The site on this target, a DUF3168 domain-containing protein, posed a mixed chemical problem. It was built mostly from β-strands, with leucine, valine, proline and tyrosine side chains lying among arginines and acids. A helical binder had to cover the nonpolar parts while accommodating both kinds of charge and any backbone groups it buried. All structures here were modeled, and every effect on binding is a prediction drawn from them, not a measurement.

Target sequence: MASIYNDIRAALENKLANTANLPTGIAYENVSFSPTTGTSYLQTNFLPTLRRPAVRGLNPQQRYDGVFVVTAYTPEGNGPAAADSLANTILEAFEATTKISYSGDETITVSIDYAERQQGFLDAPWYYVPINIGWYVYNN

Starting binder, an 81-residue minibinder: HSRRELRRLVRQAFRIVQKIQEAKNEKEAMEAERELRRVVRELLRIEREDPRLFKKFLSNRGHTIYALFAHFVRILEREEQ

Predicted starting complex, target first:
């Protein structure tokens, strides 16, 4: 039960870390990370939301839903192009209908429901763009 | 509507999501989900009635809160079909 959320998180983070053309610095939740001013980096947030039966019946398959937020941080003051490029790379890597297989205790498949970009924000010395990635998993 | 009301509802939503994650069984998770639906419906009502307050509330480091809200709206709309 609790391990399913660990496996889903790991599947999403592993997919991100193995995506080409993204910064190698990633600020994972509850992990120390010190960004270098002037060097783009990513931040992640894992937000599981719903858990309910996929079908009715005794011992039904469970469906888990949630959001994975990937935020691209780029140095401020140089226009939005660098952040737009990172955002596009993330959107393509987590394009709706993407399936991510991951083998933890059992093999799971994380399905991507949607990926969408928010507006950019200033938080000096950074300009950042959040990407919201909706996911779901069916588990026995 | 006020910023204080929005803050309270958002904090409540996060507490309920925690309850879903920590639920011992399906019944507890579904009960917590019903509570969450009520809170999300209230947030939807505020967004429709006072969208400028809602956007102001979320503009500063509220992007993960917005991501959560947008996700729940999608789920609720899907189920109404």
């Amino acid at each position: 039960m609790a391990s399913i959320y660990n496996d889903i998180r790991a599947a999403l983070e592993n997919k991100l870390a193995n995506t080409a053309n993204l910064p190698t610095g990633i600020a994972y939740e509850n992990v120390s990370f010190s960004p270098t001013t002037g060097t783009s980096y990513l931040q992640t947030n894992f937000l599981p939301t719903l858990r309910r039966p996929a079908v009715r019946g005794l011992n039904p398959q469970q469906r888990y839903d949630g959001v994975f937020v990937v935020t691209a941080y780029t140095p401020e003051g140089n226009g939005p192009a660098a952040a737009d490029s990172l955002a596009n790379t993330i959107l393509e890597a987590f394009e709706a209908t993407t399936k991510i297989s991951y083998s933890g205790d059992e093999t799971i498949t994380v399905s991507i429901d949607y990926a969408e970009r928010q507006q950019g924000f200033l938080d000096a010395p950074w300009y950042y763009v959040p990407i919201n990635i909706g996911w779901y998993v069916y588990n026995n | 509507h006020s910023r204080r009301e929005l803050r309270r509802l958002v904090r409540q939503a996060f507490r309920i999501v925690q309850k879903i994650q920590e639920a011992k069984n399906e019944k507890e998770a579904m009960e917590a989900e019903r509570e969450l639906r009520r809170v999300v419906r209230e947030l939807l009502r505020i967004e429709r009635e006072d969208p400028r307050l809602f956007k102001k509330f979320l503009s500063n480091r509220g992007h993960t809160i917005y991501a959560l809200f947008a996700h729940f709206v999608r789920i609720l709309e899907r189920e109404e079909q």

In the starting model, binder helix 1 lay against target residues Pro48 to Leu50, and helix 2 met Leu50, Arg52 and Pro53. Helix 4 ran across the strands, from the target's Tyr128 and Pro130 past Tyr114 to Arg52. Each mutant was compared with its parent, the best design up to that point.

Applied to the starting design, Glu26Tyr/Arg61Met/Ile75Val was predicted to favor binding. In helix 2, Tyr26 packed against the target's Pro53 as the glutamate had, and an aromatic ring is generally a good partner for proline. Loop residue 61 went from grazing the target's Tyr128 to making no lasting contact. In helix 4, Val75 still rested on the target's Leu50, although binder Phe72 lost touch with that leucine. The contacts did not clearly explain the gain, and no one substitution could be credited. All three were carried forward.

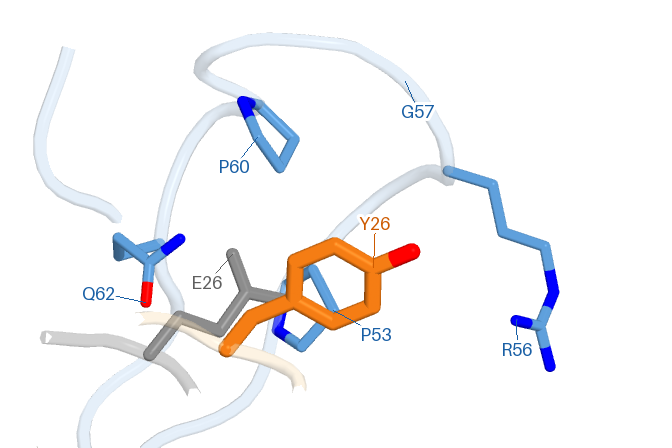
Glu26Tyr near target Pro53, Pro60 and Gln62, with the old side chain gray, the new one orange and target residues blue. Dashes in these pictures mark polar contacts in a single prediction; the text counts only contacts that most of the models share.

By the model's reckoning, the Ala23Pro/Lys55Arg/Phe72Trp mutant was a weaker binder than the parent. The backbone of binder Ala23, in the loop after helix 1, had hydrogen-bonded to the target's Arg51. Proline, which lacks an amide hydrogen and restricts the backbone, lost that bond, and binder Met30 also came off the target's Arg52. Trp72 packed on the target's Thr49 just as phenylalanine had, while position 55 in helix 3 stayed clear of the interface. The loop was thus the likeliest source of the loss, and the parent was kept.

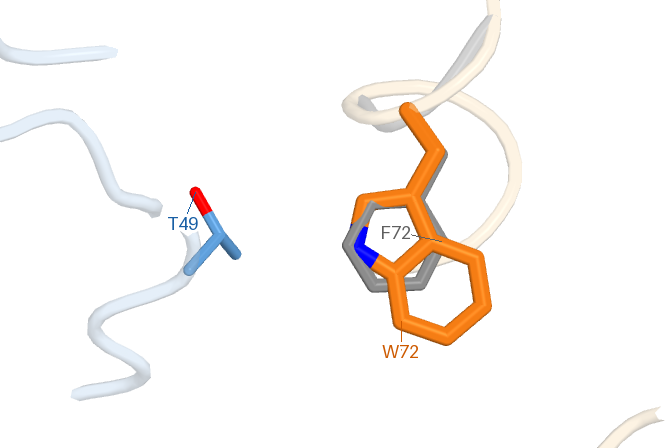
Phe72Trp beside target Thr49.

Grafting Gln21Ala/Lys55Arg/His71Phe onto the parent loosened its predicted grip on the target. Gln21, in binder helix 1, had packed on the target's Tyr5 and Pro48 and hydrogen-bonded to the Pro48 backbone, whereas alanine only brushed Tyr5. In helix 4, Phe71 lay against the target's Thr49, Leu50, Asp65, Val67 and Tyr114 but could not make the histidine's hydrogen bonds to Thr49 and Tyr114. Binder Ala23 lost its backbone bond too. Broader packing, including the return of binder Phe72 to Leu50, apparently did not repay these polar losses.

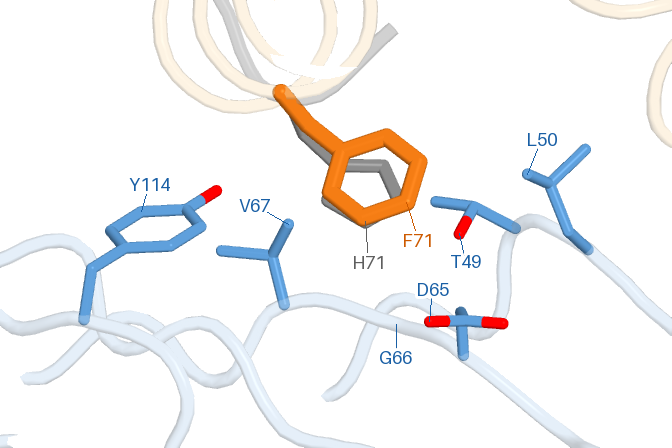
His71Phe among target Thr49, Leu50, Asp65, Val67 and Tyr114.

Once Ala23Pro/Tyr26Glu/Met30Arg was made, the modeled interaction with the target was undermined. None of the new residues kept a steady contact. The loop's bond to target Arg51 disappeared, along with the packing of binder Tyr26 on Pro53, Met30 on Arg52 and Pro53, and Ile20 on Arg51, although Phe72 regained Leu50. An arginine at binder position 30 may have been unwelcome beside the target's arginines, but its effect could not be separated from the others.

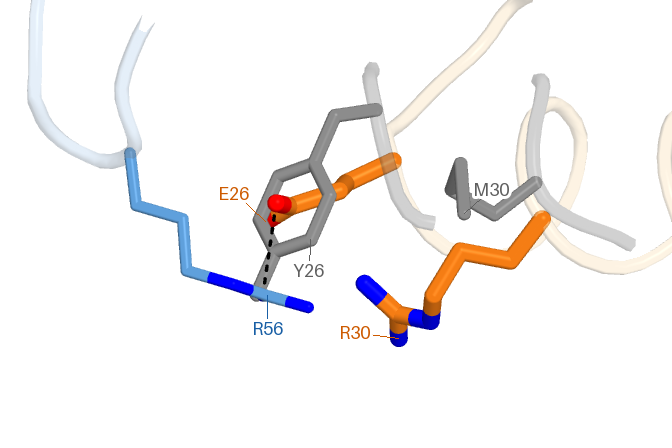
Tyr26Glu and Met30Arg with target Arg56, the old binder laid onto the new pose.

From what the model said, Gln21Ala/Ala23Pro likely diminished binding by a wide margin. The mutant could not be placed on the target with confidence, so its contacts could not be read. The pair removed the binder glutamine that bonded to target Pro48 and altered the backbone that bonded to Arg51, plausibly releasing neighboring anchors at once.

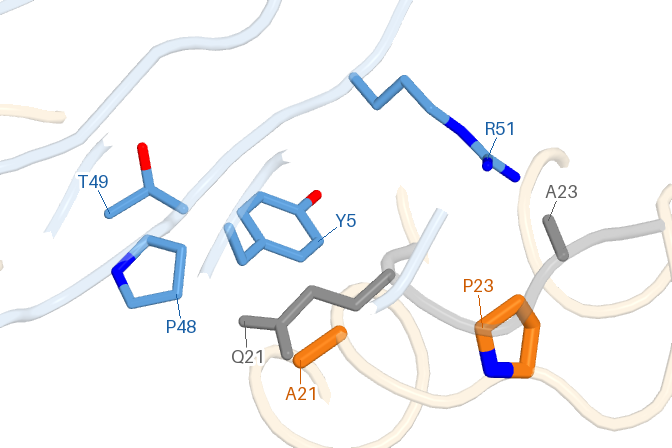
Gln21Ala and Ala23Pro with target Tyr5, Pro48, Thr49 and Arg51.

The complex between the target and the Ile20Ala/Ala29Arg mutant was predicted to hold far less tightly than the parent's. Here too no reliable pose emerged. In the parent, Ile20 of helix 1 covered the target's Leu50 and Arg51, and Ala29 of helix 2 sat at the edge of Arg51. Trimming the isoleucine would have removed nonpolar surface, and the new arginine would have brought bulk and like charge toward Arg51. Either could have been responsible.

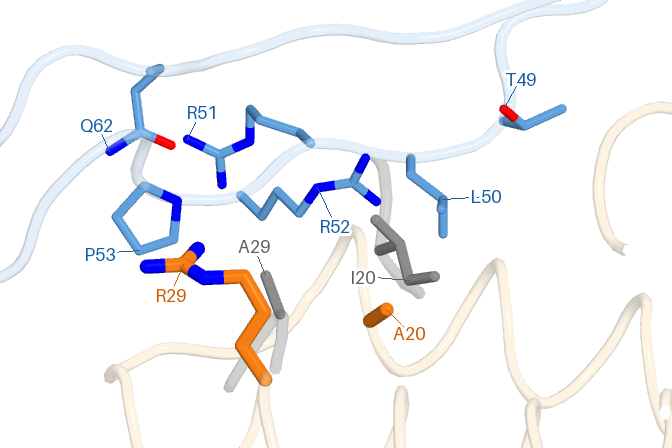
Ala29Arg and Ile20Ala along the target stretch from Thr49 to Pro53.

Applied to the parent, Val17Trp/Leu68Ile/His71Arg strongly disfavored binding in the model. Yet the new contacts looked attractive. In helix 1, Trp17 added a backbone hydrogen bond to the target's Thr49, on which valine had only packed, and in helix 4, Ile68 kept the leucine's contact with target Leu47. Arg71 formed salt bridges with the target's Asp65 and Asp113 and bonded to the backbone of Gly66 and Trp135. However, it approached the target's Arg63 and gave up the histidine's bonds to Thr49 and Tyr114. Binder Gln21 also lost Tyr5 and its bond to Pro48, and Ile20 left Arg51. The larger side chains may have won their contacts by displacing helix 1.

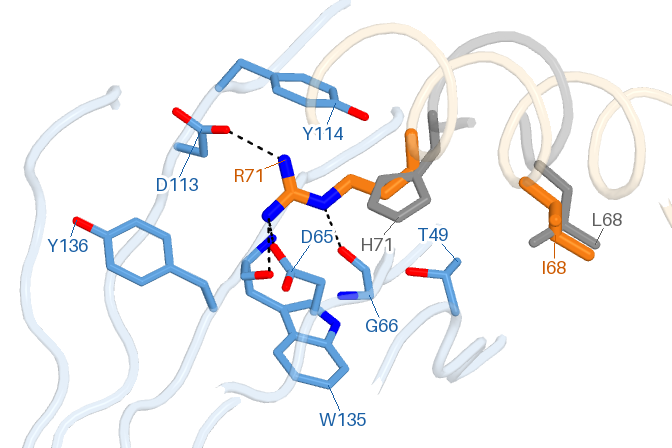
His71Arg and Leu68Ile with target residues including Thr49, Asp65, Asp113, Tyr114 and Trp135.

By the model's reckoning, the Ala29Gly mutant bound more weakly than the parent. The alanine had only skimmed the target's Arg51, and glycine made no steady contact. The effects reached helix 1, where binder Ile20 lost its packing on Arg51 and Gln21 its packing on Tyr5 and Pro48. Since glycine tends to destabilize helices, the alanine probably helped hold this end of the binder in shape.

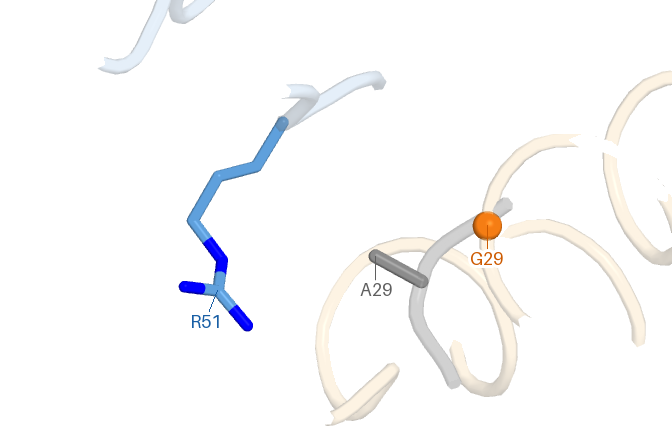
Ala29Gly beside target Arg51.

Grafting Gln21Glu/Ala67Phe/Val75Ile onto the parent greatly loosened its computed grip. No dependable pose was obtained. Glutamate at binder position 21 could not donate a hydrogen bond to the target's Pro48 carbonyl as glutamine could. Ala67, in helix 4, had lightly touched the target's Val67, Val69, Gln118 and Asn132, a space that may have been too shallow for a phenyl ring. Ile75 merely restored a starting residue that had packed on Leu50, making it the least likely cause.

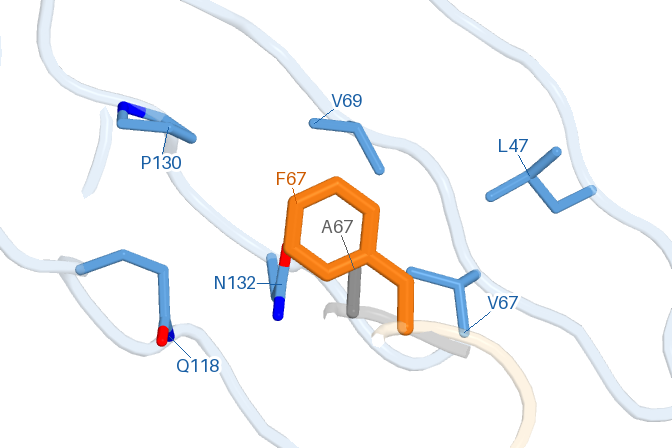
Ala67Phe among target Leu47, Val67, Val69, Gln118, Pro130 and Asn132.

Once Lys55Arg was made, the predicted interaction was preserved much as in the parent. Neither side chain at this helix 3 position made lasting contact with the target, and the charge was unchanged. This suggested that the substitution had been a passenger in the earlier mutants containing it. It was not carried forward.

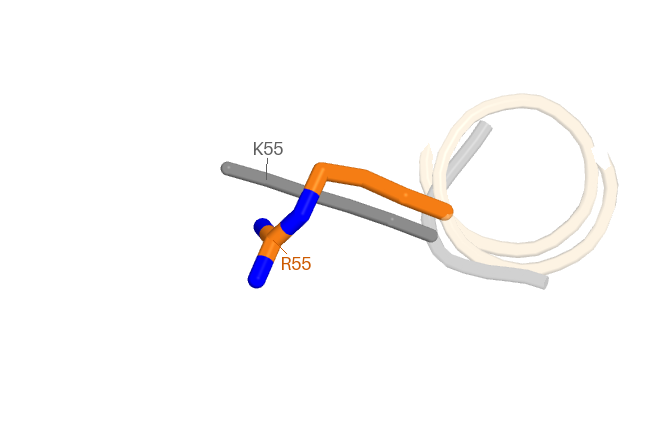
Lys55Arg, with no target residue close enough to be drawn.

From what the model said, Arg37Phe likely enhanced binding, and by a large amount. Arg37, in binder helix 2, had placed a positive charge near the target's Arg52. Phenylalanine removed that charge and packed on the target's Leu50, which binder Phe72 also rejoined. The gain belonged to this one substitution, and probably came from both relieving repulsion and covering the leucine. This mutant became the parent.

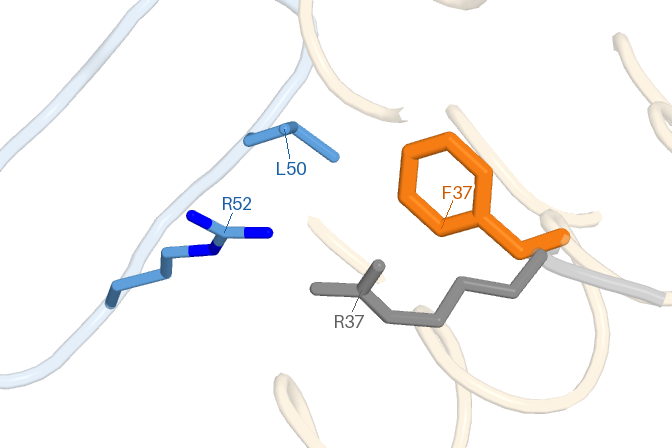
Arg37Phe beside target Leu50 and Arg52.

The complex between the target and the Gln21Ala mutant was expected to hold much less tightly than the new parent's. Alanine lost both the packing on the target's Tyr5 and Pro48 and the hydrogen bond to the Pro48 backbone. Binder Arg78 also came near the target's Arg63. Tested alone, the substitution marked the glutamine as a likely anchor, consistent with the earlier losses whenever it was replaced.

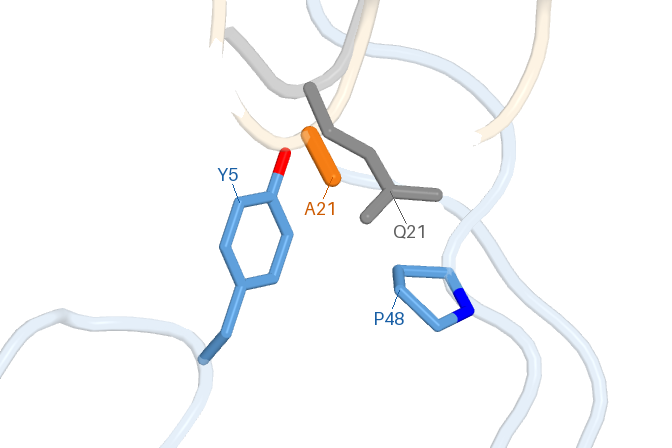
Gln21Ala beside target Tyr5 and Pro48.

Applied to the parent, Val17Ser/Met30Thr/His71Tyr was predicted to disfavor binding heavily. Binder Ser17 hydrogen-bonded to the target's Pro48 backbone, but Gln21 lost its own bond there. Thr30 did not reach the target's Arg52 and Pro53 as methionine had. Tyr71 kept a hydrogen bond to Thr49, traded the one to Tyr114 for Asp65, and spread onto Leu50. Meanwhile binder Phe37 left Leu50 and Tyr26 left Pro60. The loss may have reflected weaker helix 2 packing, a larger ring at position 71, or both.

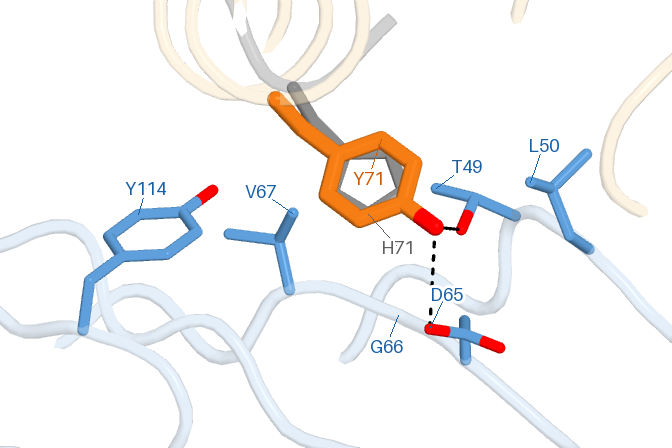
His71Tyr among target Thr49, Leu50, Asp65, Val67 and Tyr114.

By the model's reckoning, the Ala29Val/Arg74Met/Glu79Val mutant was a far weaker binder than the parent. Val29 packed more fully on the target's Arg51, but helix 4 gave up its salt bridges from Arg74 to target Glu116 and from Glu79 to target Arg52. Met74 retained the packing on Tyr114, and Val79 scarcely reached Arg52. Binder Gln21, Met30 and Phe37 also slipped off Tyr5, Pro53 and Leu50, respectively. Lost charge pairing was a reasonable explanation, though crowding by Val29 could not be excluded.

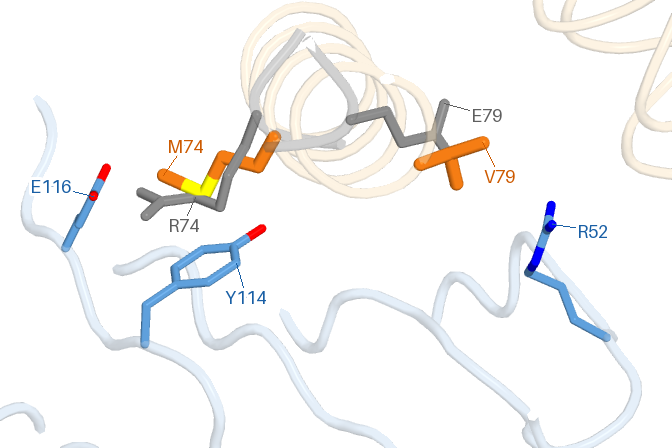
Arg74Met and Glu79Val with target Arg52, Tyr114 and Glu116.

Grafting Gln21Arg/Tyr26Leu/Glu33Pro onto the parent sharply loosened its predicted grip. The model found no trustworthy pose. In the parent, binder Glu33 packed on the target's Leu50 and Arg52 and formed a salt bridge with the latter. Proline would have removed that charge and probably distorted helix 2. The mutant also lacked the Gln21 anchor and the tyrosine ring against target Pro53 and Pro60, so the cause could not be narrowed down.

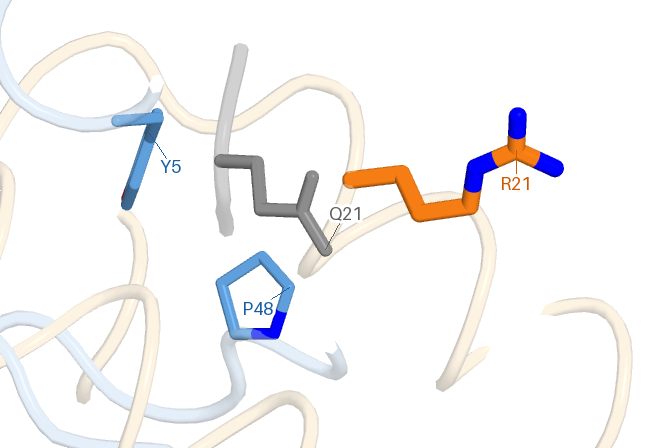
Gln21Arg near target Tyr5 and Pro48, the mutant laid onto the earlier design's pose.

Once Val17Asn/Glu79Asp was made, the computed interaction with the target was strengthened. Where valine had only grazed the target's Pro48 and Thr49, binder Asn17 hydrogen-bonded to the Pro48 backbone, and Gln21 gained a bond to the Thr49 backbone. Asp79 kept the salt bridge to target Arg52, although binder Arg78 came close to Arg63. Better pairing with the target's backbone may explain the gain. Serine had made the same Pro48 bond in a losing mutant, however, and neither substitution was tested alone. Both were kept.

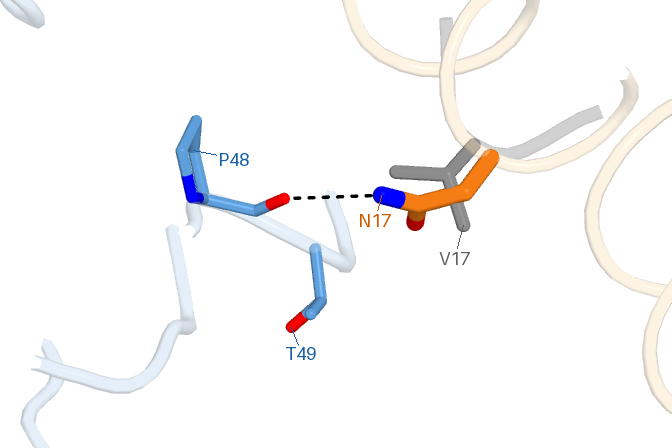
Val17Asn beside target Pro48 and Thr49.

That mutant was the best design overall, with a confidently modeled interface and far better predicted binding than the start. It carried Val17Asn/Glu26Tyr/Arg37Phe/Arg61Met/Ile75Val/Glu79Asp.

Final sequence: HSRRELRRLVRQAFRINQKIQEAKNYKEAMEAERELFRVVRELLRIEREDPRLFKKFLSNMGHTIYALFAHFVRVLERDEQ

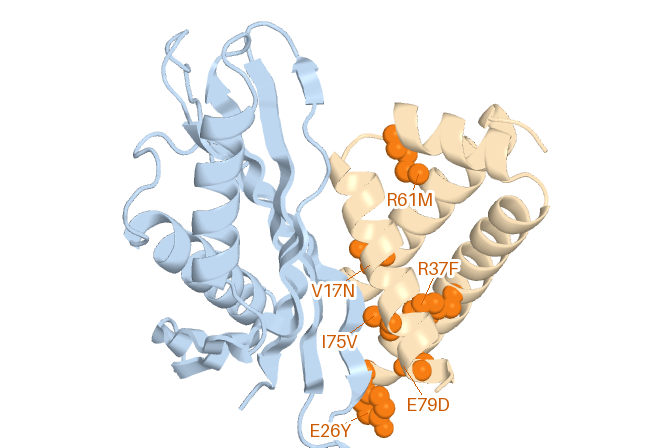
The final complex, with the target pale blue, the binder pale orange and the side chains that differ from the start as orange spheres.

For this target, the predictions favored a binder that wrapped the stretch from Pro48 to Pro53. The target's Leu50 took nonpolar cover from binder Ile20, Phe37, Phe72 and Val75, and its Pro53 from Tyr26 and Met30. Its Arg52 was best met by acids at binder positions 33 and 79, with phenylalanine in place of arginine at 37. The backbone of target Pro48 and Thr49 suited amide side chains at binder positions 17 and 21, with the firmest evidence for Gln21, while the Ala23 backbone engaged target Arg51. On helix 4, the favored designs kept His71 bonded to the target's Thr49 and Tyr114, Arg74 paired with its Glu116, and a small residue at 67. The predictions argued against replacing Gln21 or putting glycine at 29. Less certainly, because the substitutions came in groups, they also argued against proline at 23 or 33, a trimmed Ile20, larger residues at 29, 67 or 71, and removing the salt bridges of helix 4.